Side-chain substitutions in a minibinder against a Photorhabdus DUF4431 protein

The target is a DUF4431 domain-containing protein from Photorhabdus.

Target sequence: MYRRIAAGKTTEHCHEEGQKVTLDGTLLRITYSGPPNYENVENGDIPETYWVLQPDKTIGCAKGAPEWGERNFMQLVVQSKFYNEYRSLVGHRVSVTGTIMYARSGHHHTPIMLETQRIEAVK

Starting binder sequence: MRITLRYTHRNRRFIMRITELDDGRLLVIVAVIRRDGSRYPVLNVVVDPRDRELVREVVEGVKDDIKRGDELAIAIARDLERILELFAR

Structure prediction before any mutation:
């Protein structure tokens, strides 16, 4: 039995921090465990709720991004003034335009994130 | 050069690792060690120790990354500030 190496070369063009992209996927609202241990809210960690894109196509390559966390989700940075405009899109298919941002702290729960400029409904 | 500090208080464990890069900047990683032994980085940044504004932001920020007011957060921030000051010389 041979193994198949899952490399970013087979699924995509590598995304660079600062790159402007438009990605289709499902807009989710996910609660993560936050400070102080980022482990379990039941043990006293602060719950942190973020909007997250689950892209249609797995992001296979992002040089320089942290190696922890799930690469099939992208936490969204959304300006507070836009949450009411986009709220009805949560749970639905969307197209997100934004800038690739790599995680820098524990509040960044996915290694690759989007600094969000626009979210639009799609089919 | 790499400096590694470990913090244990009650049942909570953190590790801070500071690695000097070829260009004199420092890679600063602070991670909580979960019960299953996995690490979760609460801070992962490259810092120029001579950039005083960035140093101040990183040192203050790590307290919130862990938990403001927490004993471990204060201890880690203090040690980080001291180490960054040494490398700024």
């Amino acid at each position: 039995m041979y193994r198949r190496i899952a490399a970013g070369k087979t699924t995509e063009h590598c995304h660079e921090e600062g790159q402007k992209v438009t990605l289709d996927g499902t807009l989710l609202r996910i609660t993560y465990s936050g400070p102080p241990n980022y482990e379990n809210v039941e043990n006293g960690d602060i719950p942190e709720t973020y909007w997250v894109l689950q892209p249609d196509k797995t992001i296979g390559c992002a040089k320089g991004a942290p190696e922890w966390g799930e690469r099939n989700f992208m936490q969204l940075v959304v300006q507070s003034k836009f949450y009411n405009e986009y709220r009805s899109l949560v749970g639905h298919r969307v197209s997100v335009t934004g800038t690739i941002m790599y995680a820098r702290s524990g509040h960044h729960h996915t290694p690759i994130m989007l600094e969000t400029q626009r979210i639009e409904a799609v089919k | 050069m790499r400096i590694t500090l470990r913090y244990t208080h009650r049942n909570r464990r953190f590790i801070m690792r500071i690695t000097e890069l070829d260009d004199g900047r420092l890679l600063v990683i602070v991670a909580v060690i979960r019960r299953d032994g996995s690490r979760y980085p609460v801070l992962n940044v490259v810092v120029d120790p001579r950039d005083r504004e960035l140093v101040r932001e990183v040192v203050e920020g790590v307290k919130d990354d862990i938990k403001r007011g927490d004993e471990l957060a204060i201890a880690i921030a203090r040690d980080l500030e001291r180490i960054l000051e040494l490398f700024a010389r």

All structures and outcomes below are model predictions, untested by experiment.

The first variant changes binder arginine 34 to leucine, proline 41 to serine and valine 42 to lysine. Arg34 and Val42 hydrogen-bond to the target backbone at Tyr38 and Gly106 respectively, and Pro41 rests on target Trp68. The combination is worth a look, because it impairs predicted binding. No reliable pose emerges, but leucine cannot form arginine's side-chain hydrogen bonds, which may contribute. The starting design remains the baseline, the best so far.

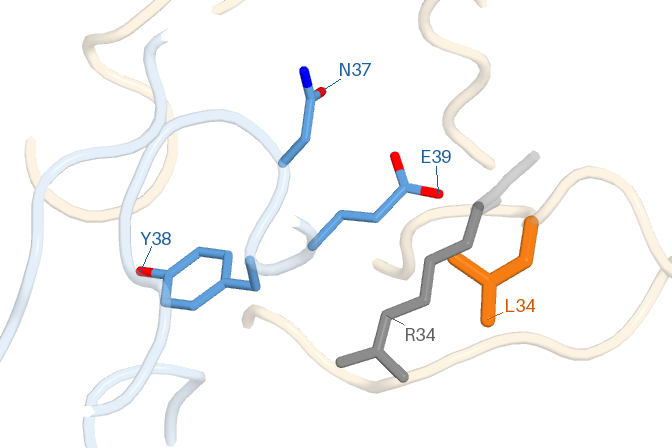
Arginine 34 to leucine, overlaid on the earlier pose near target Asn37, Tyr38 and Glu39, with the old side chain gray, the new orange and the target blue. The close-ups each come from a single predicted structure, whose polar contacts are dashed; the text follows the consensus of the predictions, so the two can differ.

Next, aspartate 65 in the first helix, whose backbone hydrogen-bonds to target Tyr38, becomes serine. Once this substitution is introduced, the design becomes a tighter predicted binder and the new baseline. Ser65 keeps that bond and adds one to the target's Gly106 backbone, while binder Asp64 reaches target His107. A small, neutral hydroxyl probably suits this backbone better than a carboxylate.

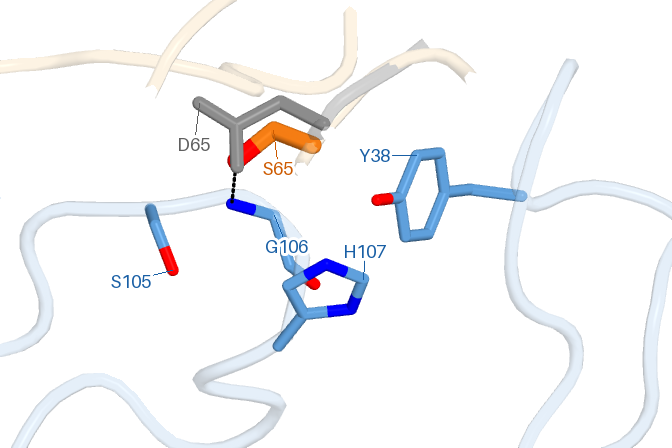
Aspartate 65 to serine, beside target Tyr38, Gly106 and His107.

Phenylalanine 14 to lysine is paired with tyrosine 40 to arginine. Phe14, on strand 2, only grazes target Pro36; Tyr40, on strand 4, lies against target Tyr38 and hydrogen-bonds to Gly106 and His109. In the presence of both, modelled binding appears enhanced, and both are kept. Lys14 hydrogen-bonds to target Asn37, and Arg40 preserves the tyrosine's contacts while reaching the target's His108 backbone. Long hydrogen-bond donors seem to suit these polar loops, though either substitution could account for the gain.

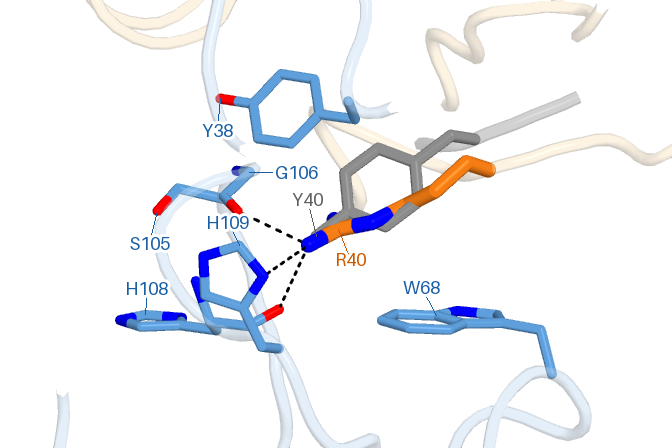
Tyrosine 40 to arginine, among target Tyr38, Gly106, His108 and His109.

Along strand 4, arginine 40 becomes methionine, proline 41 leucine and asparagine 44 glutamine. The first two contact the target's histidine-rich loop and Trp68 respectively, while Asn44 pairs backbone to backbone with target Arg104. This set merits attention, because it severely impairs predicted binding, and it is discarded. The complex cannot be modelled confidently; one plausible cause is that methionine lacks arginine's hydrogen-bond donors.

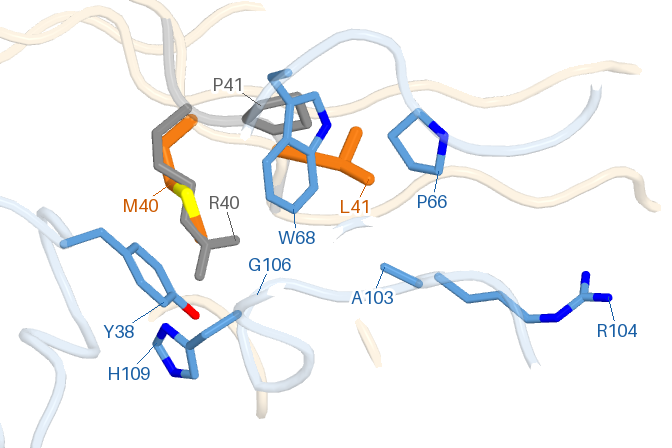
Arginine 40 to methionine and proline 41 to leucine, near target Tyr38, Trp68 and His109.

Another variant changes lysine 14 to tyrosine, arginine 40 to tyrosine and asparagine 44 to valine, at positions bonded respectively to target Asn37, the histidine-rich loop and Arg104. Once these are introduced, the design becomes a much weaker predicted binder, with no dependable pose, and the baseline stands. Tyr40 was accommodated earlier, so suspicion falls somewhat more on the other two substitutions.

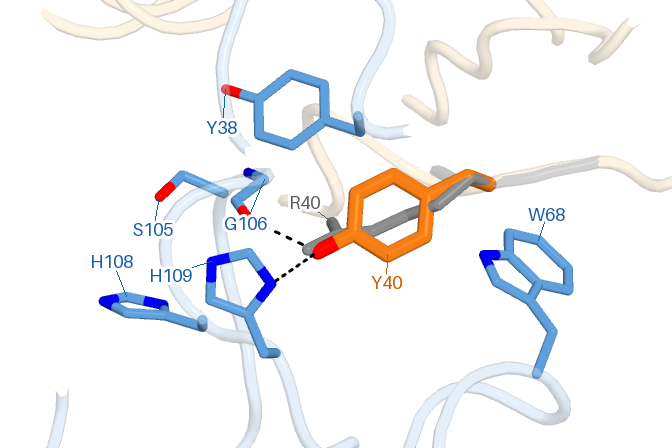
Arginine 40 to tyrosine, near target Tyr38, Gly106 and His109.

Proline 41 to tryptophan and valine 42 to histidine enlarge residues that lie against target Trp68 and against Tyr38 and Gly106, respectively. In their presence, computed binding appears greatly diminished, and neither is retained. Trp41 touches target Pro66 as well as Trp68; His42 keeps the backbone bond to Gly106 but stops packing against it. The rings may be too bulky for close strand pairing, or the strand may need proline's rigidity.

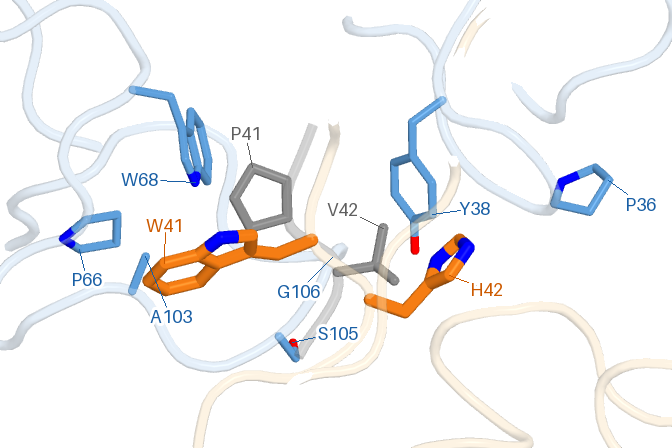
Proline 41 to tryptophan and valine 42 to histidine, near target Tyr38, Pro66, Trp68 and Gly106.

On strand 3, valine 32 becomes leucine and arginine 34 valine. Val32 sits against target Asn37, and Arg34 bonds to the target's Tyr38 backbone. The pair is worth a look, because it sharply impairs predicted binding, leaving the baseline unchanged. The pose is uncertain, but as in the first variant, a hydrocarbon side chain at position 34 presumably forfeits a useful hydrogen bond.

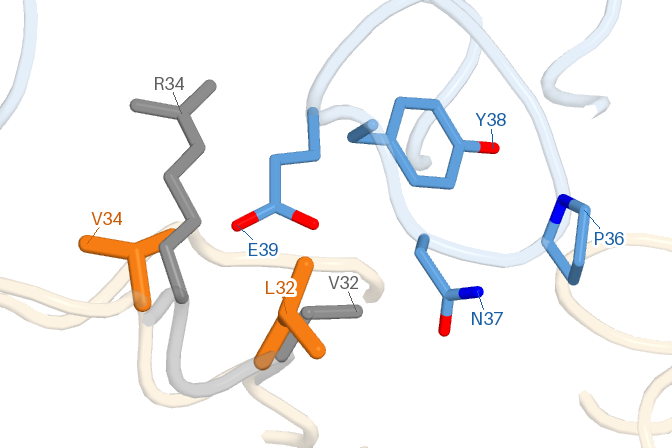
Valine 32 to leucine and arginine 34 to valine, overlaid on the earlier pose near target Asn37, Tyr38 and Glu39.

Arginine 12 to leucine accompanies arginine 35 to methionine. Arg12 touches target Asn37 and forms a salt bridge with Glu39, which the binder's loop residue Arg35 also contacts. Once both are introduced, the design becomes a far weaker predicted binder and is set aside. No trustworthy pose results; removing positive charge around the target's glutamate is a likely reason.

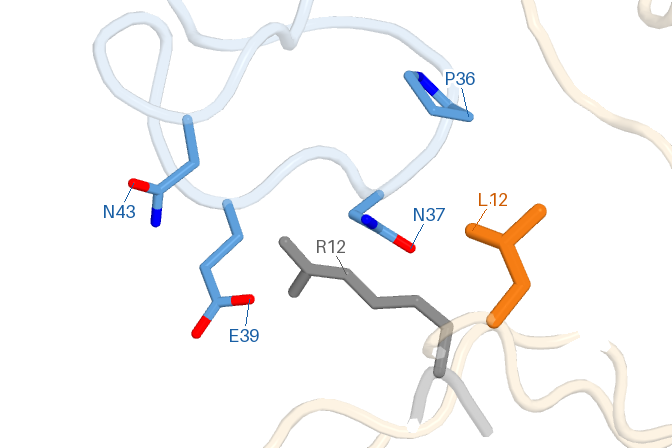
Arginine 12 to leucine, near target Pro36, Asn37 and Glu39.

Histidine 9 to arginine, alanine 31 to leucine and leucine 86 to alanine alter strand 1, strand 3 and the second helix, at sites without stable target contact. In their presence, predicted binding appears enhanced, and all three enter the baseline. The new residues also stay clear of the target, though binder Lys67 regains an earlier contact with target Pro36. Altered packing within the binder is possible, but the contacts give no clear explanation.

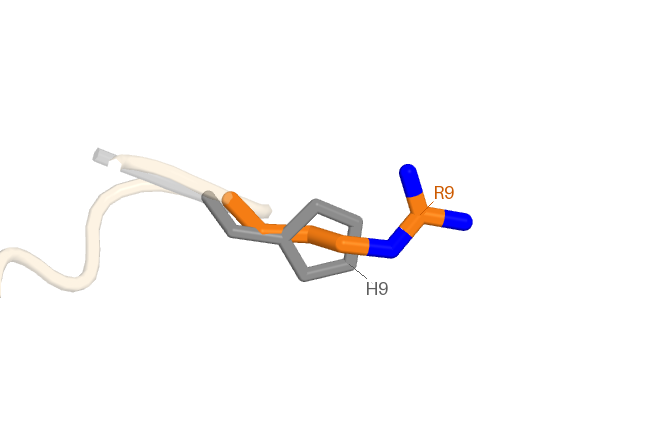
Histidine 9 to arginine, with no target residue close enough to draw.

The next variant changes lysine 14 to phenylalanine, asparagine 44 to phenylalanine and lysine 67 to glycine, whose original residues contact target Asn37, Arg104 and Pro36 respectively. It deserves notice, because it impairs modelled binding, and it is dropped. Phe44 keeps the backbone pairing, but Phe14 merely brushes target Pro36, Gly67 makes no lasting contact, and binder Arg12 and Arg35 lose contacts with target Asn37 and Glu39. The hold on this loop seems loosened, perhaps through loss of Lys14's hydrogen bond.

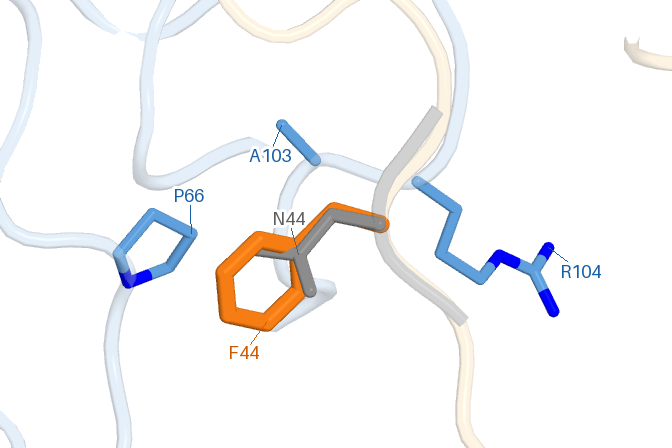
Asparagine 44 to phenylalanine, near target Pro66, Ala103 and Arg104.

Lysine 67 to glycine, at the loop position touching target Pro36, is now combined with arginine 17 to lysine and leucine 27 to histidine, both on strands and without steady target contact. Once these are introduced, the design becomes a tighter predicted binder and replaces the baseline. Gly67 only skims target Pro35 and the others remain out of contact, leaving the gain unexplained. Lys67 appears dispensable, which points to positions 14 or 44 for the preceding loss.

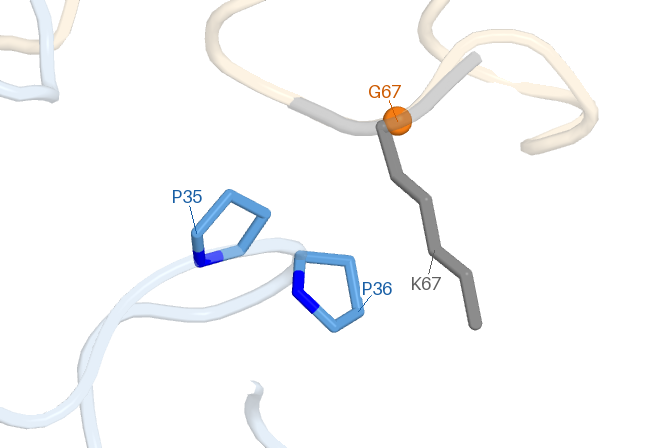
Lysine 67 to glycine, beside target Pro35 and Pro36.

In the helices, glutamate 57 and glutamate 81 become arginine and alanine 88 becomes glycine; none consistently touches the target. In their presence, predicted binding appears unaffected, so the baseline stays. The replacements form no stable target contacts either, suggesting that charge at these sites matters little.

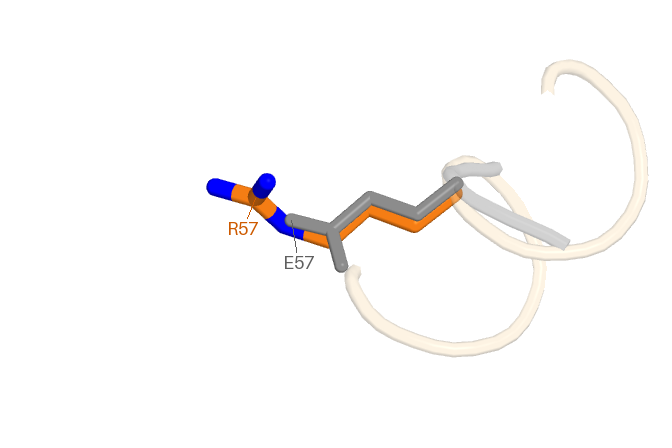
Glutamate 57 to arginine, with no target residue within drawing range.

Alanine 88 to glycine recurs with leucine 5 to arginine on strand 1, another site outside the interface. The pair is worth a look, because it leaves computed binding essentially unmoved, and it is not adopted. Neither new residue engages the target, which probably explains the tolerance.

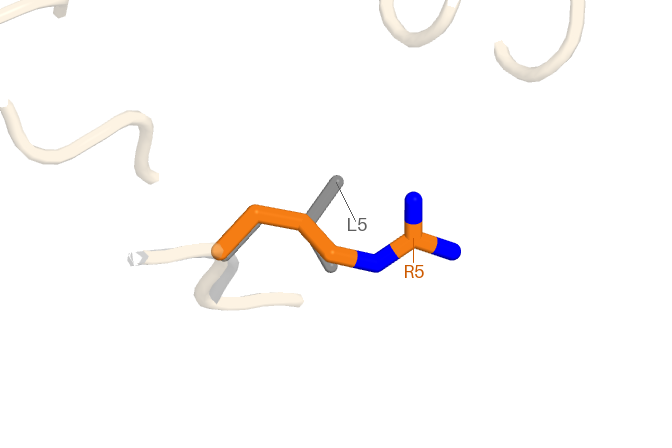
Leucine 5 to arginine, with no target residue nearby to draw.

Valine 32 to leucine, arginine 40 to glutamine and leucine 43 to methionine follow. Val32 touches target Asn37; Arg40 contacts target Tyr38, Trp68, Gly106 and His109; Leu43 grazes target Arg104 and Ser105. Once these are introduced, the design becomes a much weaker predicted binder and is rejected. Leu32 and Met43 keep their predecessors' contacts, but Gln40 retains only Tyr38, and binder Lys14 and Asp64 each lose a hydrogen bond. Glutamine is probably too short to reach across as arginine and tyrosine do.

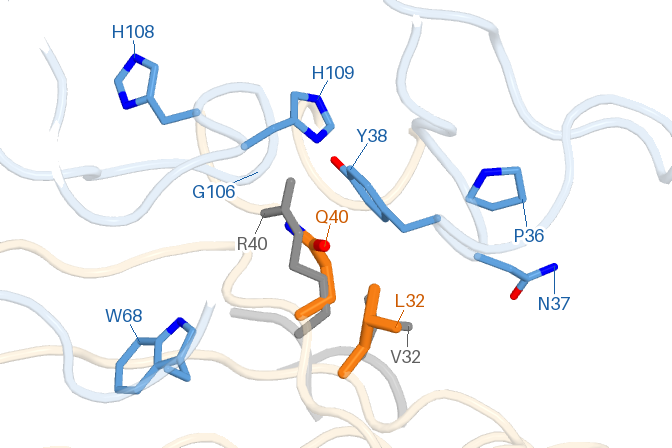
Arginine 40 to glutamine and valine 32 to leucine, near target Asn37, Tyr38, Gly106 and His109.

Valine 42 to glycine and asparagine 44 to glutamine alter the residues paired with the target backbone at Gly106 and Arg104. In their presence, modelled binding appears strongly diminished, and the baseline holds. No convincing pose is found. Glycine would remove valine's packing against target Tyr38 and could loosen the strand, although Gln44 also featured in an earlier large loss.

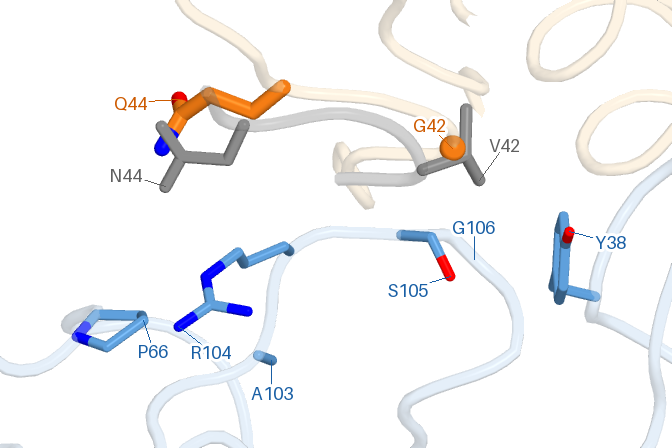
Valine 42 to glycine and asparagine 44 to glutamine, near target Tyr38, Arg104 and Gly106.

Proline 41 to asparagine is combined with serine 65 to glutamine. Pro41 rests on target Trp68, and Ser65 bonds to target Tyr38 and Gly106. This pair warrants attention, because it greatly impairs predicted binding, and it is not kept. With the pose unresolved, one can only infer that asparagine packs less well on tryptophan, or that glutamine overfills serine's space.

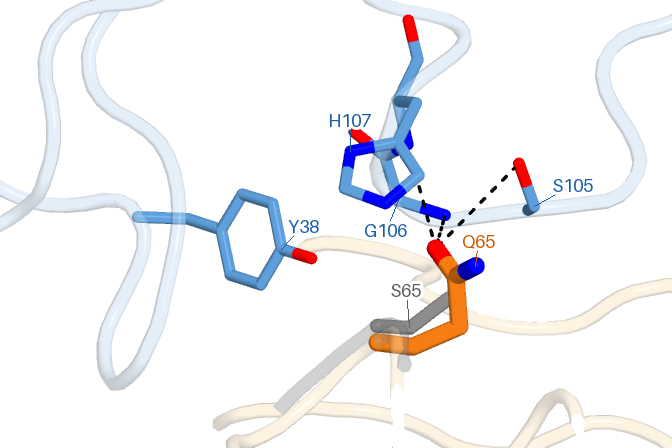
Serine 65 to glutamine, beside target Tyr38, Gly106 and His107.

The best design overall is the baseline that introduced Gly67. It carries Arg9, Lys14, Lys17, His27, Leu31, Arg40, Ser65, Gly67 and Ala86, and is predicted to bind far better than the start, with a confidently modelled interface.

Final binder sequence: MRITLRYTRRNRRKIMKITELDDGRLHVIVLVIRRDGSRRPVLNVVVDPRDRELVREVVEGVKDSIGRGDELAIAIARDLERILEAFAR

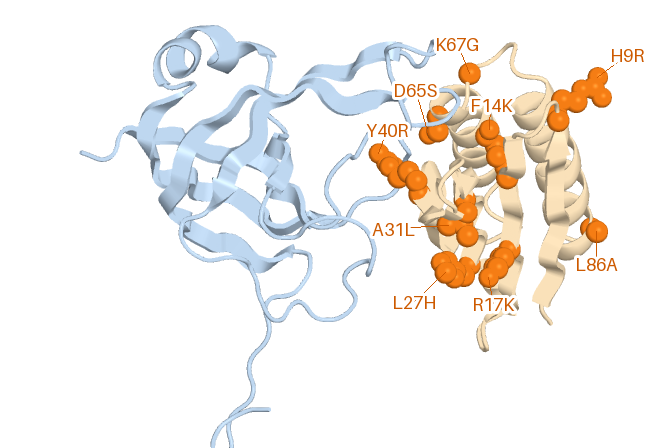
The final complex, with the target pale blue, the binder pale orange and side chains differing from the start as orange spheres.

The predictions favor a binder that holds two target loops. Against the target's Asn37 to Glu39, they favor positively charged hydrogen-bond donors at binder positions 12, 14, 34 and 35, with Val32 packing alongside. Against the target's Arg104 to His109, they favor backbone pairing through Val42 and Asn44, a long donor such as arginine at 40, and a small hydroxyl at 65 beside Asp64, while Pro41 covers target Trp68. They disfavor hydrophobic replacements for the basic residues, a shorter side chain at 40, and departures from Pro41, Val42 or Asn44, although these judgments rest on combined substitutions. Only the benefit of Ser65 is isolated by a single change.